User: The target is the peptidyl-prolyl isomerase FKBP1A: MGVQVETISSGDGRTFPKRGQTCVVHYTGMLEDGKKFDSSRDRNKPFKFTLGKQEVIRGWEEGVAQMSVGQRAKLIISPDYAYGATGHPGIIPPHATLVFDVELLKLE

The starting nanobody, numbered sequentially, is: EVQLVESGGGLVQAGESLRLSCAASGSISSILIMGWYRQPPGKQREGVAAIFSMGAIWYAESVKGRFAISKANAKNTVYLQMNSLRPEDTAVYYCKVQTYEGDYWGQGTQVTVSS

The predicted pose of the binder on its target:
């Protein structure tokens, strides 16, 4: 199952990221049990990445591409689209499904 | 292939500081995590600190408040500032980089902290 996108709040429904565009987002990353491991909101600074550059995990590449500007969504990302069988000891367990609350603020 | 070049290890007295660095070069597709592991004498390798491409930073509880990880974005280089060193920090320290294509490890640098 790679990534599942569940809308929390609708976007404009027409402006979607294209490869090469910079996505500006706020996010909160959680383990499947709801335990937070990271948030751009805690840093009070939006995160930026360029779609198609493999700057982020595969679940983000595919999931954020399905979001329109202004949308807030839950991305449920299988391990193979995240940090895989290895994970990162101490923060991301092996074979971890990750849940991200992502808001697409704008494209640049 | 990704190449990792580690530096900064050595012998120091308890309470002193060291700064480790690790530069990643070669055929890098995309780096997701850069971090440091260590292997104390006679023990299994353990995670020390990591910095994610998305900005998240993690520290092992045993080093929190004493170690600081940072990176130089333009050079794919990660640093570990190790302050207030203790004899139990004695270990071979390894750089690790996770990419879309797989994990890469440095050859390790010895850090020895004498009392």

Model: All structures and outcomes here are computed predictions, and none comes from an assay.

User: The first mutant swaps Ser30Gly in the nanobody's CDR1 and Phe52Leu in CDR2. Ser30 hydrogen-bonds to target Gln54, and Phe52 rests against target Tyr83, His88, Ile91 and Ile92. What happens?

Model: It scores above the start and becomes the template, the design that further swaps build on. Gly30 bonds to Gln54 through its own backbone, and Leu52 retains Tyr83 and Ile91. This greasy patch apparently needs no aromatic ring, though either swap could explain the gain.

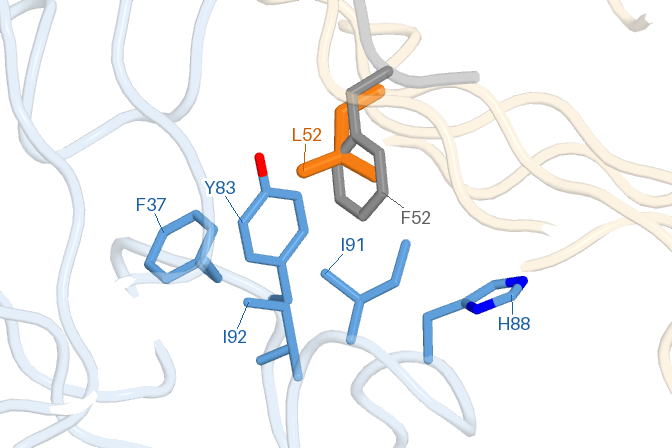
Phe52Leu near target Tyr83, His88 and Ile91, with the old side chain gray, the new orange and the target blue. The close-ups each come from a single predicted structure, whose polar contacts are dashed; the text follows the consensus of the predictions, so the two can differ.

User: What about Leu52Arg with Met54Gln? Leu52 touches target Tyr83 and Ile91, while Met54 sits among target Phe47, Val56, Trp60 and Phe100.

Model: This scores far below the template, with no reliable pose. Both swaps put long polar side chains against hydrophobic surfaces, where shedding water is probably costly.

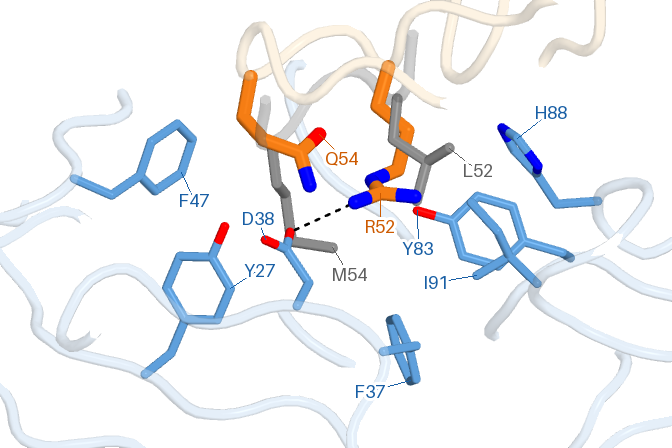
Leu52Arg and Met54Gln near target Phe47, Tyr83 and Ile91.

User: And Gly30Gln with Leu52Val? The old residues meet target Gln54 and the Tyr83–Ile91 patch, respectively.

Model: The pair is predicted to impair binding. Gln30 bonds to the target's Val56 backbone and Val52 retains both partners, but binder Ser53 and Met54 lose hydrogen bonds, suggesting that CDR2 shifts.

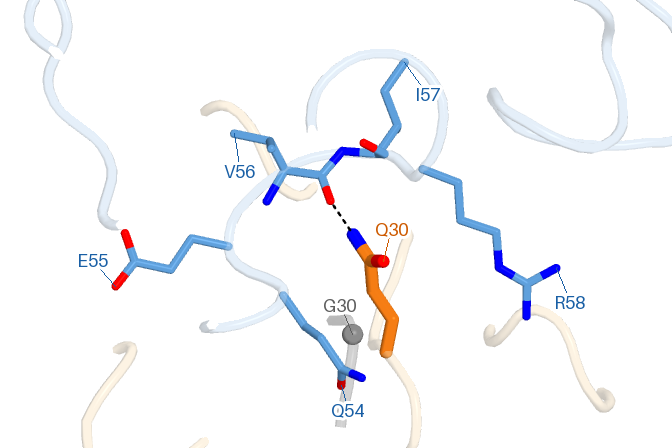
Gly30Gln near target Gln54 and Val56.

User: Next are Ala56Gly in CDR2 and Lys96Arg in CDR3. Ala56 leans on target Asp38, and Lys96 grazes target Thr86.

Model: Predicted binding improves, making this the template. Gly56 bonds to Asp38 through its backbone, Arg96 bonds to the target's Gly87 backbone, and binder Tyr37 and Leu52 gain target His88 and Phe37, respectively. Glycine may allow a closer approach, while arginine offers more reach.

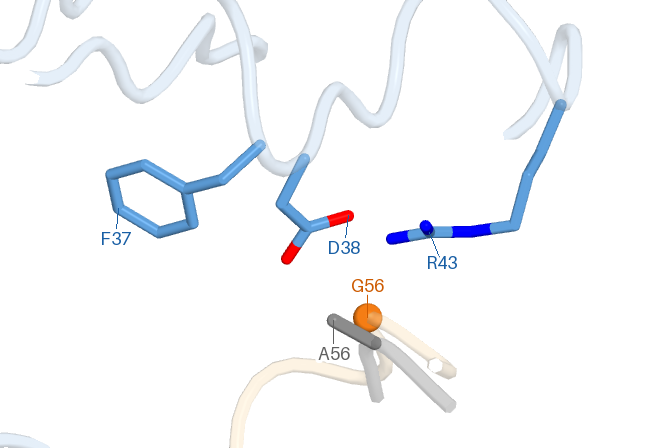
Ala56Gly near target Phe37, Asp38 and Arg43.

User: How do Leu32Arg and Ala50Val fare? Leu32, in CDR1, contacts target Val56, Ile57 and Tyr83; Ala50, in CDR2, contacts target His88.

Model: They score far below the template, and no dependable pose emerges. A charge in leucine's hydrophobic niche is a plausible cause, although valine may contribute.

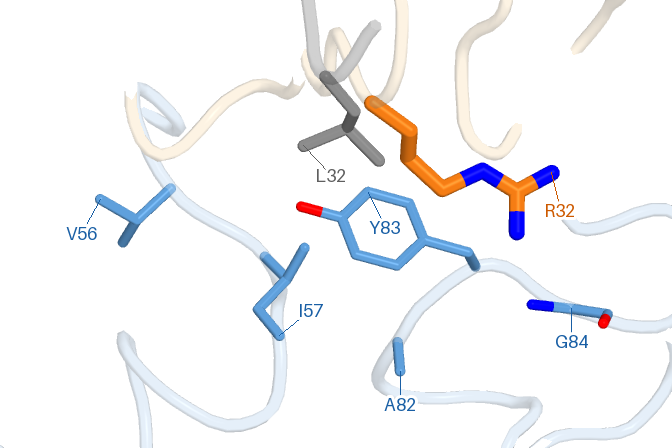
Leu32Arg near target Val56, Ile57 and Tyr83.

User: Consider Ser53Ala with Asp103Lys. Ser53 bonds to the target's Glu55 backbone, while Asp103 in CDR3 just brushes target Thr86.

Model: Predicted binding is greatly impaired. Ala53 cannot make serine's bond, and although Lys103 bonds to Thr86, binder Arg96 loses target Gly87. The missing hydroxyl could matter, as could a new positive charge near Arg96.

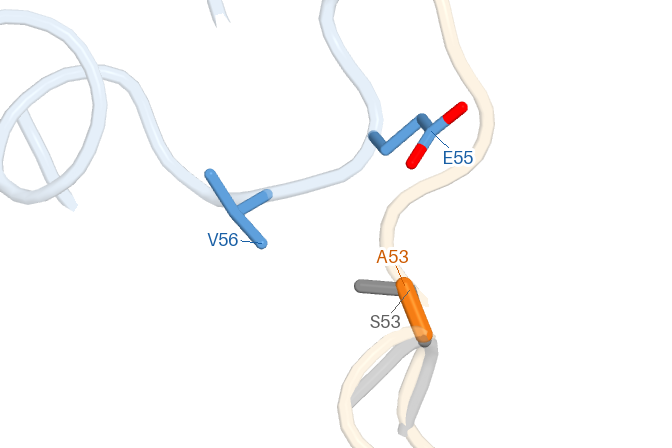
Ser53Ala near target Glu55 and Val56.

User: What of Gln98Leu and Tyr100Thr in CDR3? Gln98 bonds to the target's Tyr83 backbone. Tyr100 lies along target Gln54, Val56, Ile57 and Arg58, bonding to the Val56 and Arg58 backbones.

Model: The mutant scores below the template. Leu98 touches Tyr83 without a hydrogen bond, and Thr100 only skims Gln54. Threonine seems too short to replace tyrosine.

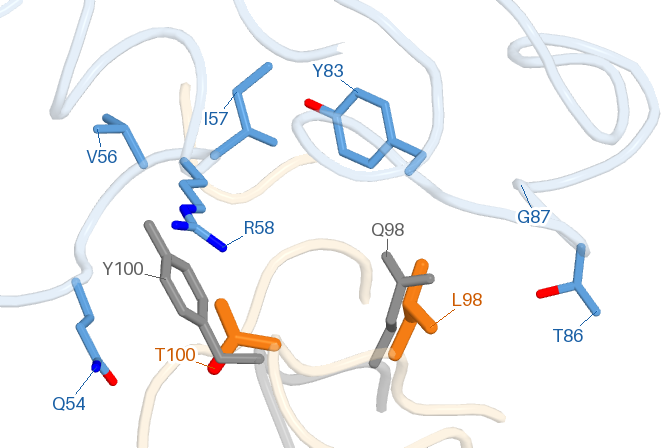
Gln98Leu and Tyr100Thr near target Gln54, Arg58 and Tyr83.

User: Suppose the swaps are Ala50His and Met54Leu. Ala50 touches target His88, and Met54 occupies the pocket lined by target Phe47 and Trp60.

Model: The mutant scores about level with the template, which stays. Leu54 keeps the pocket's hydrophobic contacts, and His50 bonds to the target's Pro89 backbone. Binder Leu32 and Leu52 lose target Tyr83, however, so gains and losses may cancel.

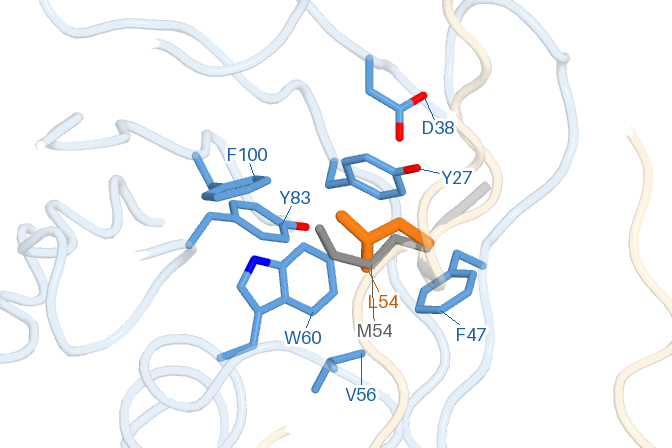
Met54Leu near target Tyr27, Phe47 and Trp60.

User: And Gly56Arg with Tyr100Thr? Gly56 bonds to target Asp38, and Tyr100 spans target Gln54 to Arg58.

Model: Together they score far below the template. Arg56 bonds to the target's Phe37 backbone, but binder Leu52 loses that residue, and Thr100 holds only Gln54. Crowding in CDR2 may compound the loss of tyrosine.

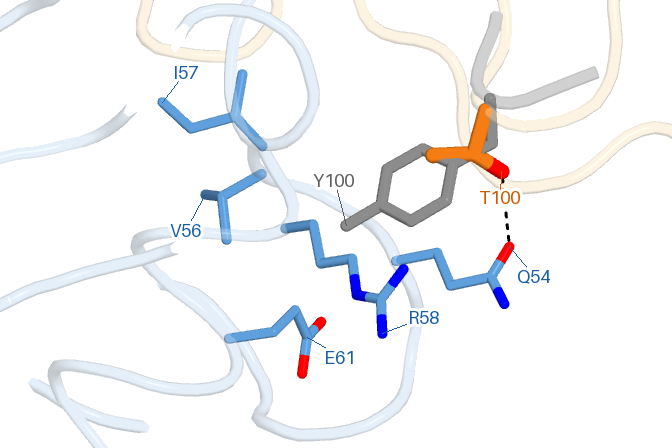
Tyr100Thr near target Gln54, Val56 and Arg58.

User: What do Leu52Ala and Tyr100Gly do? Leu52 covers target Phe37, Tyr83 and Ile91, while Tyr100 bonds to target Val56 and Arg58.

Model: They are predicted to impair binding severely. Ala52 hardly reaches Tyr83, and Gly100 makes no lasting contact. Trimming both side chains likely leaves two patches uncovered.

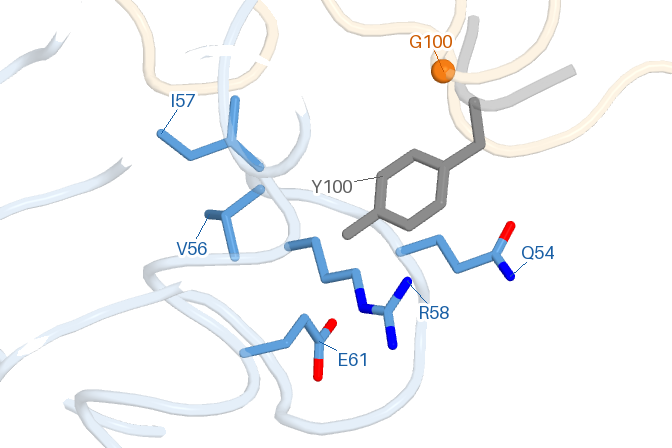
Tyr100Gly near target Val56, Ile57 and Arg58.

User: How about Ser53Asn with Gly56Ser? The old residues bond to target Glu55 and Asp38, respectively.

Model: This scores below the template. Asn53 keeps the Glu55 bond and adds one to target Tyr83, but Ser56 touches Asp38 without bonding, and binder Leu52 loses target Phe37. Even a small side chain at 56 may displace the loop.

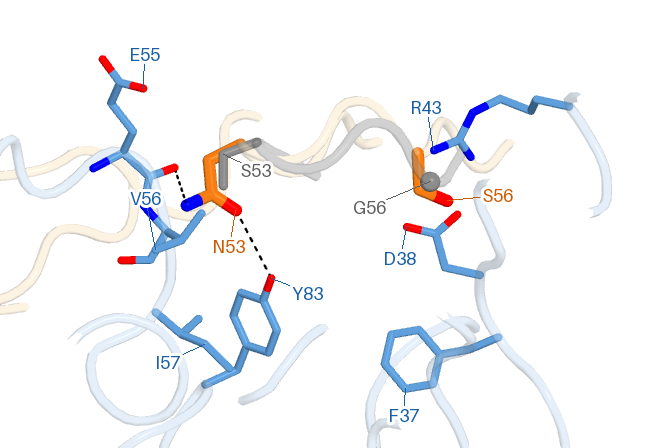
Ser53Asn and Gly56Ser near target Asp38, Glu55 and Tyr83.

User: Take Ile31Arg with Arg96Leu. Ile31, in CDR1, grazes target Gln54 and Glu55; Arg96 bonds to the target's Gly87 backbone.

Model: Predicted binding is much impaired. Arg31 finds no stable partner, and Leu96 merely brushes target His88. Leucine's side chain cannot donate a hydrogen bond, which may explain part of the drop.

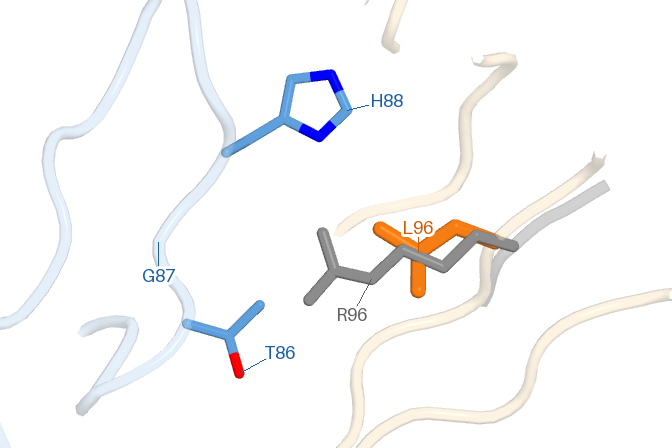
Arg96Leu near target Thr86, Gly87 and His88.

User: What if Gly30Ser and Arg96Lys restore two starting residues? Gly30 now only skims target Gln54, while Arg96 bonds to target Gly87.

Model: The mutant scores below the template. Ser30 adds little contact, and Lys96 loses the bond. Positive charge alone seems insufficient at 96, although the serine could share responsibility.

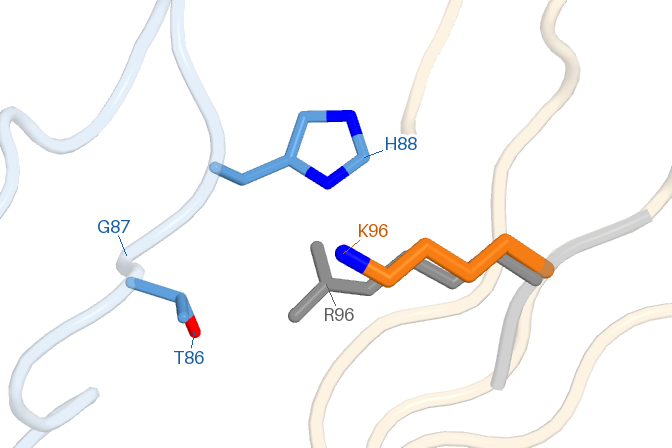
Arg96Lys near target Thr86, Gly87 and His88.

User: And Gly30Ser with Leu52Val? Gly30 lies beside target Gln54, and Leu52 against target Phe37, Tyr83 and Ile91.

Model: It scores far below the template. Ser30 bonds to Gln54, but Val52 trades all its partners for target His88, which binder Tyr37 and Ala50 lose. The shorter, branched valine may seat CDR2 differently.

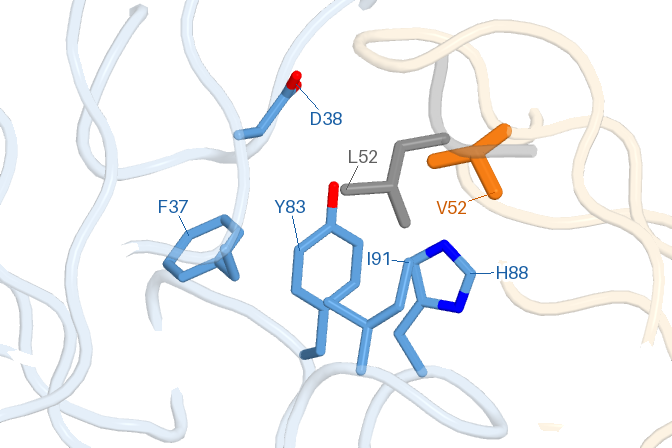
Leu52Val near target Phe37, His88 and Ile91.

User: Now Ser53Asp with Met54Thr. Ser53 bonds to target Glu55. Met54 fills the aromatic pocket, its backbone bonding to target Tyr27 and Arg43.

Model: These swaps are predicted to improve binding, and the mutant becomes the template. Asp53 bonds to target Tyr83 and the Ile57 backbone. Thr54 bonds to target Tyr27 and Asp38 while still touching Phe47 and Trp60. Short polar residues probably suit this pocket when they find partners, though neither swap appears alone.

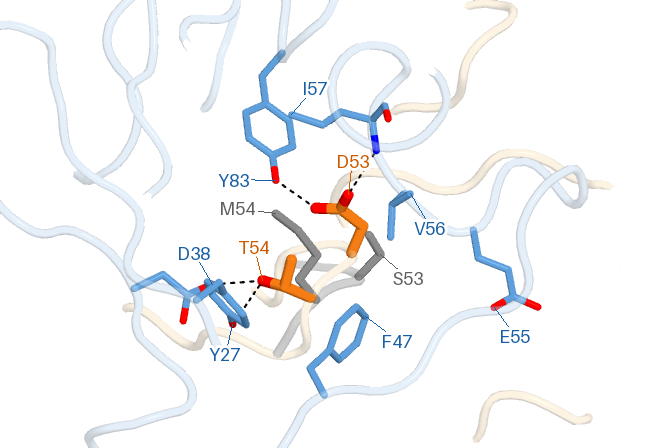
Ser53Asp and Met54Thr near target Tyr27, Asp38, Ile57 and Tyr83.

User: What about Gly35Phe with Tyr100Arg? Gly35, in CDR1, scarcely meets target His88; Tyr100 rests on target Gln54 and Arg58 and bonds to the Val56 and Arg58 backbones.

Model: The pair scores far below the template. Phe35 contacts His88 as binder Tyr37 loses it, and Arg100 gives up the Arg58 bond. Crowding at 35 and repulsion between the arginines are both plausible.

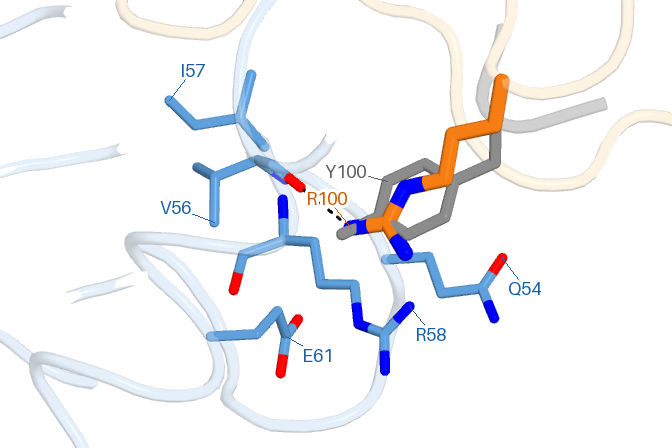
Tyr100Arg near target Gln54, Val56 and Arg58.

User: How does Ile33Asn with Tyr100Thr fare? Ile33, in CDR1, presses on target Tyr83 and His88, and Tyr100 on target Gln54 and Arg58.

Model: Predicted binding is heavily impaired, with no trustworthy pose. Asparagine probably covers the two rings poorly, while threonine shortens another anchor.

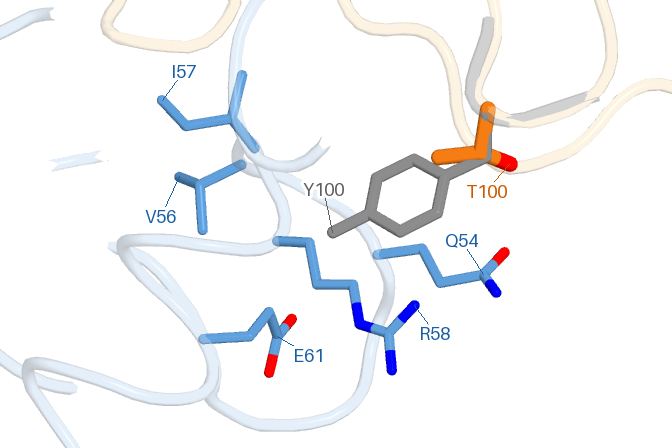
Tyr100Thr near target Gln54, Val56 and Arg58.

User: And Leu32Ala with Tyr100Ile? Leu32 nestles against target Val56, Ile57 and Tyr83, while Tyr100 bonds to target Val56 and Arg58.

Model: This scores far below the template and yields no convincing pose. Alanine likely leaves a gap, and isoleucine has no hydroxyl, so both holds on this target loop may weaken together.

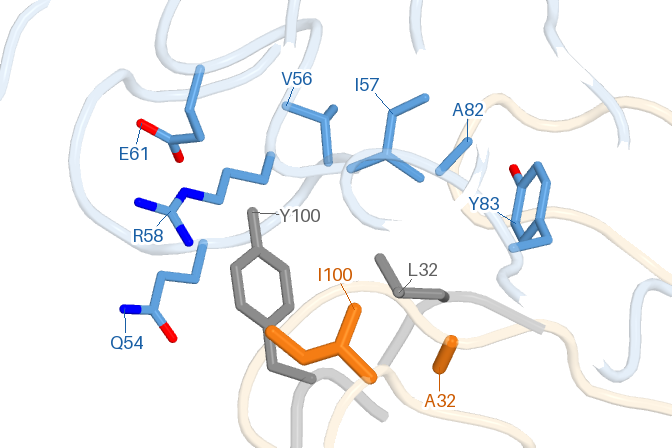
Leu32Ala and Tyr100Ile near target Val56, Ile57 and Arg58.

User: Which design comes out best, and what does this target want?

Model: The best carries Ser30Gly, Phe52Leu, Ser53Asp, Met54Thr, Ala56Gly and Lys96Arg. It scores far above the start, with a confidently predicted interface: EVQLVESGGGLVQAGESLRLSCAASGSISGILIMGWYRQPPGKQREGVAAILDTGGIWYAESVKGRFAISKANAKNTVYLQMNSLRPEDTAVYYCRVQTYEGDYWGQGTQVTVSS

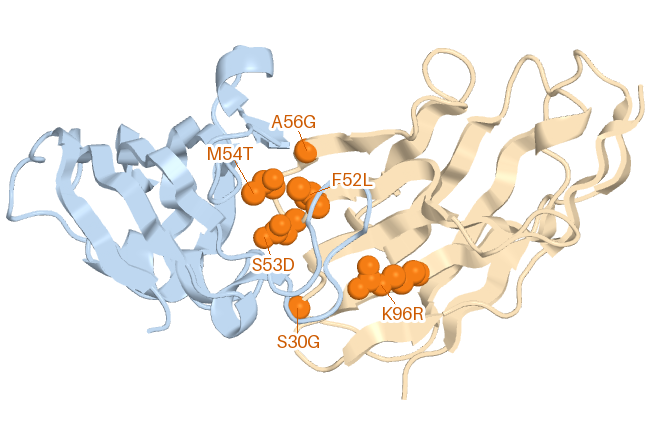
The whole final complex, target pale blue and nanobody pale orange, with side chains that differ from the start as orange spheres.

The predictions favor short polar residues at the center: binder Asp53 bonding to target Ile57 and Tyr83, and Thr54 bonding to target Tyr27 and Asp38 beside the pocket's aromatic rings. Around them, they favor hydrophobic cover from binder Leu32 on target Val56 and Ile57, Ile33 on target Tyr83 and His88, and Leu52 on target Phe37 and Ile91. Binder Trp58, never swapped, also covers target His88 and Ile91.

In CDR3, they favor side chains that reach the target's backbone: Arg96 to Gly87, Gln98 to Tyr83, and Tyr100 to Val56 and Arg58. Glycine is preferred at binder positions 30 and 56.

They disfavor arginine or alanine at binder positions 32 and 52, valine at 52, losing the hydrogen bond at 53 or 96, and every tested replacement of Tyr100. Because all swaps come in pairs, these single-position preferences remain inferences.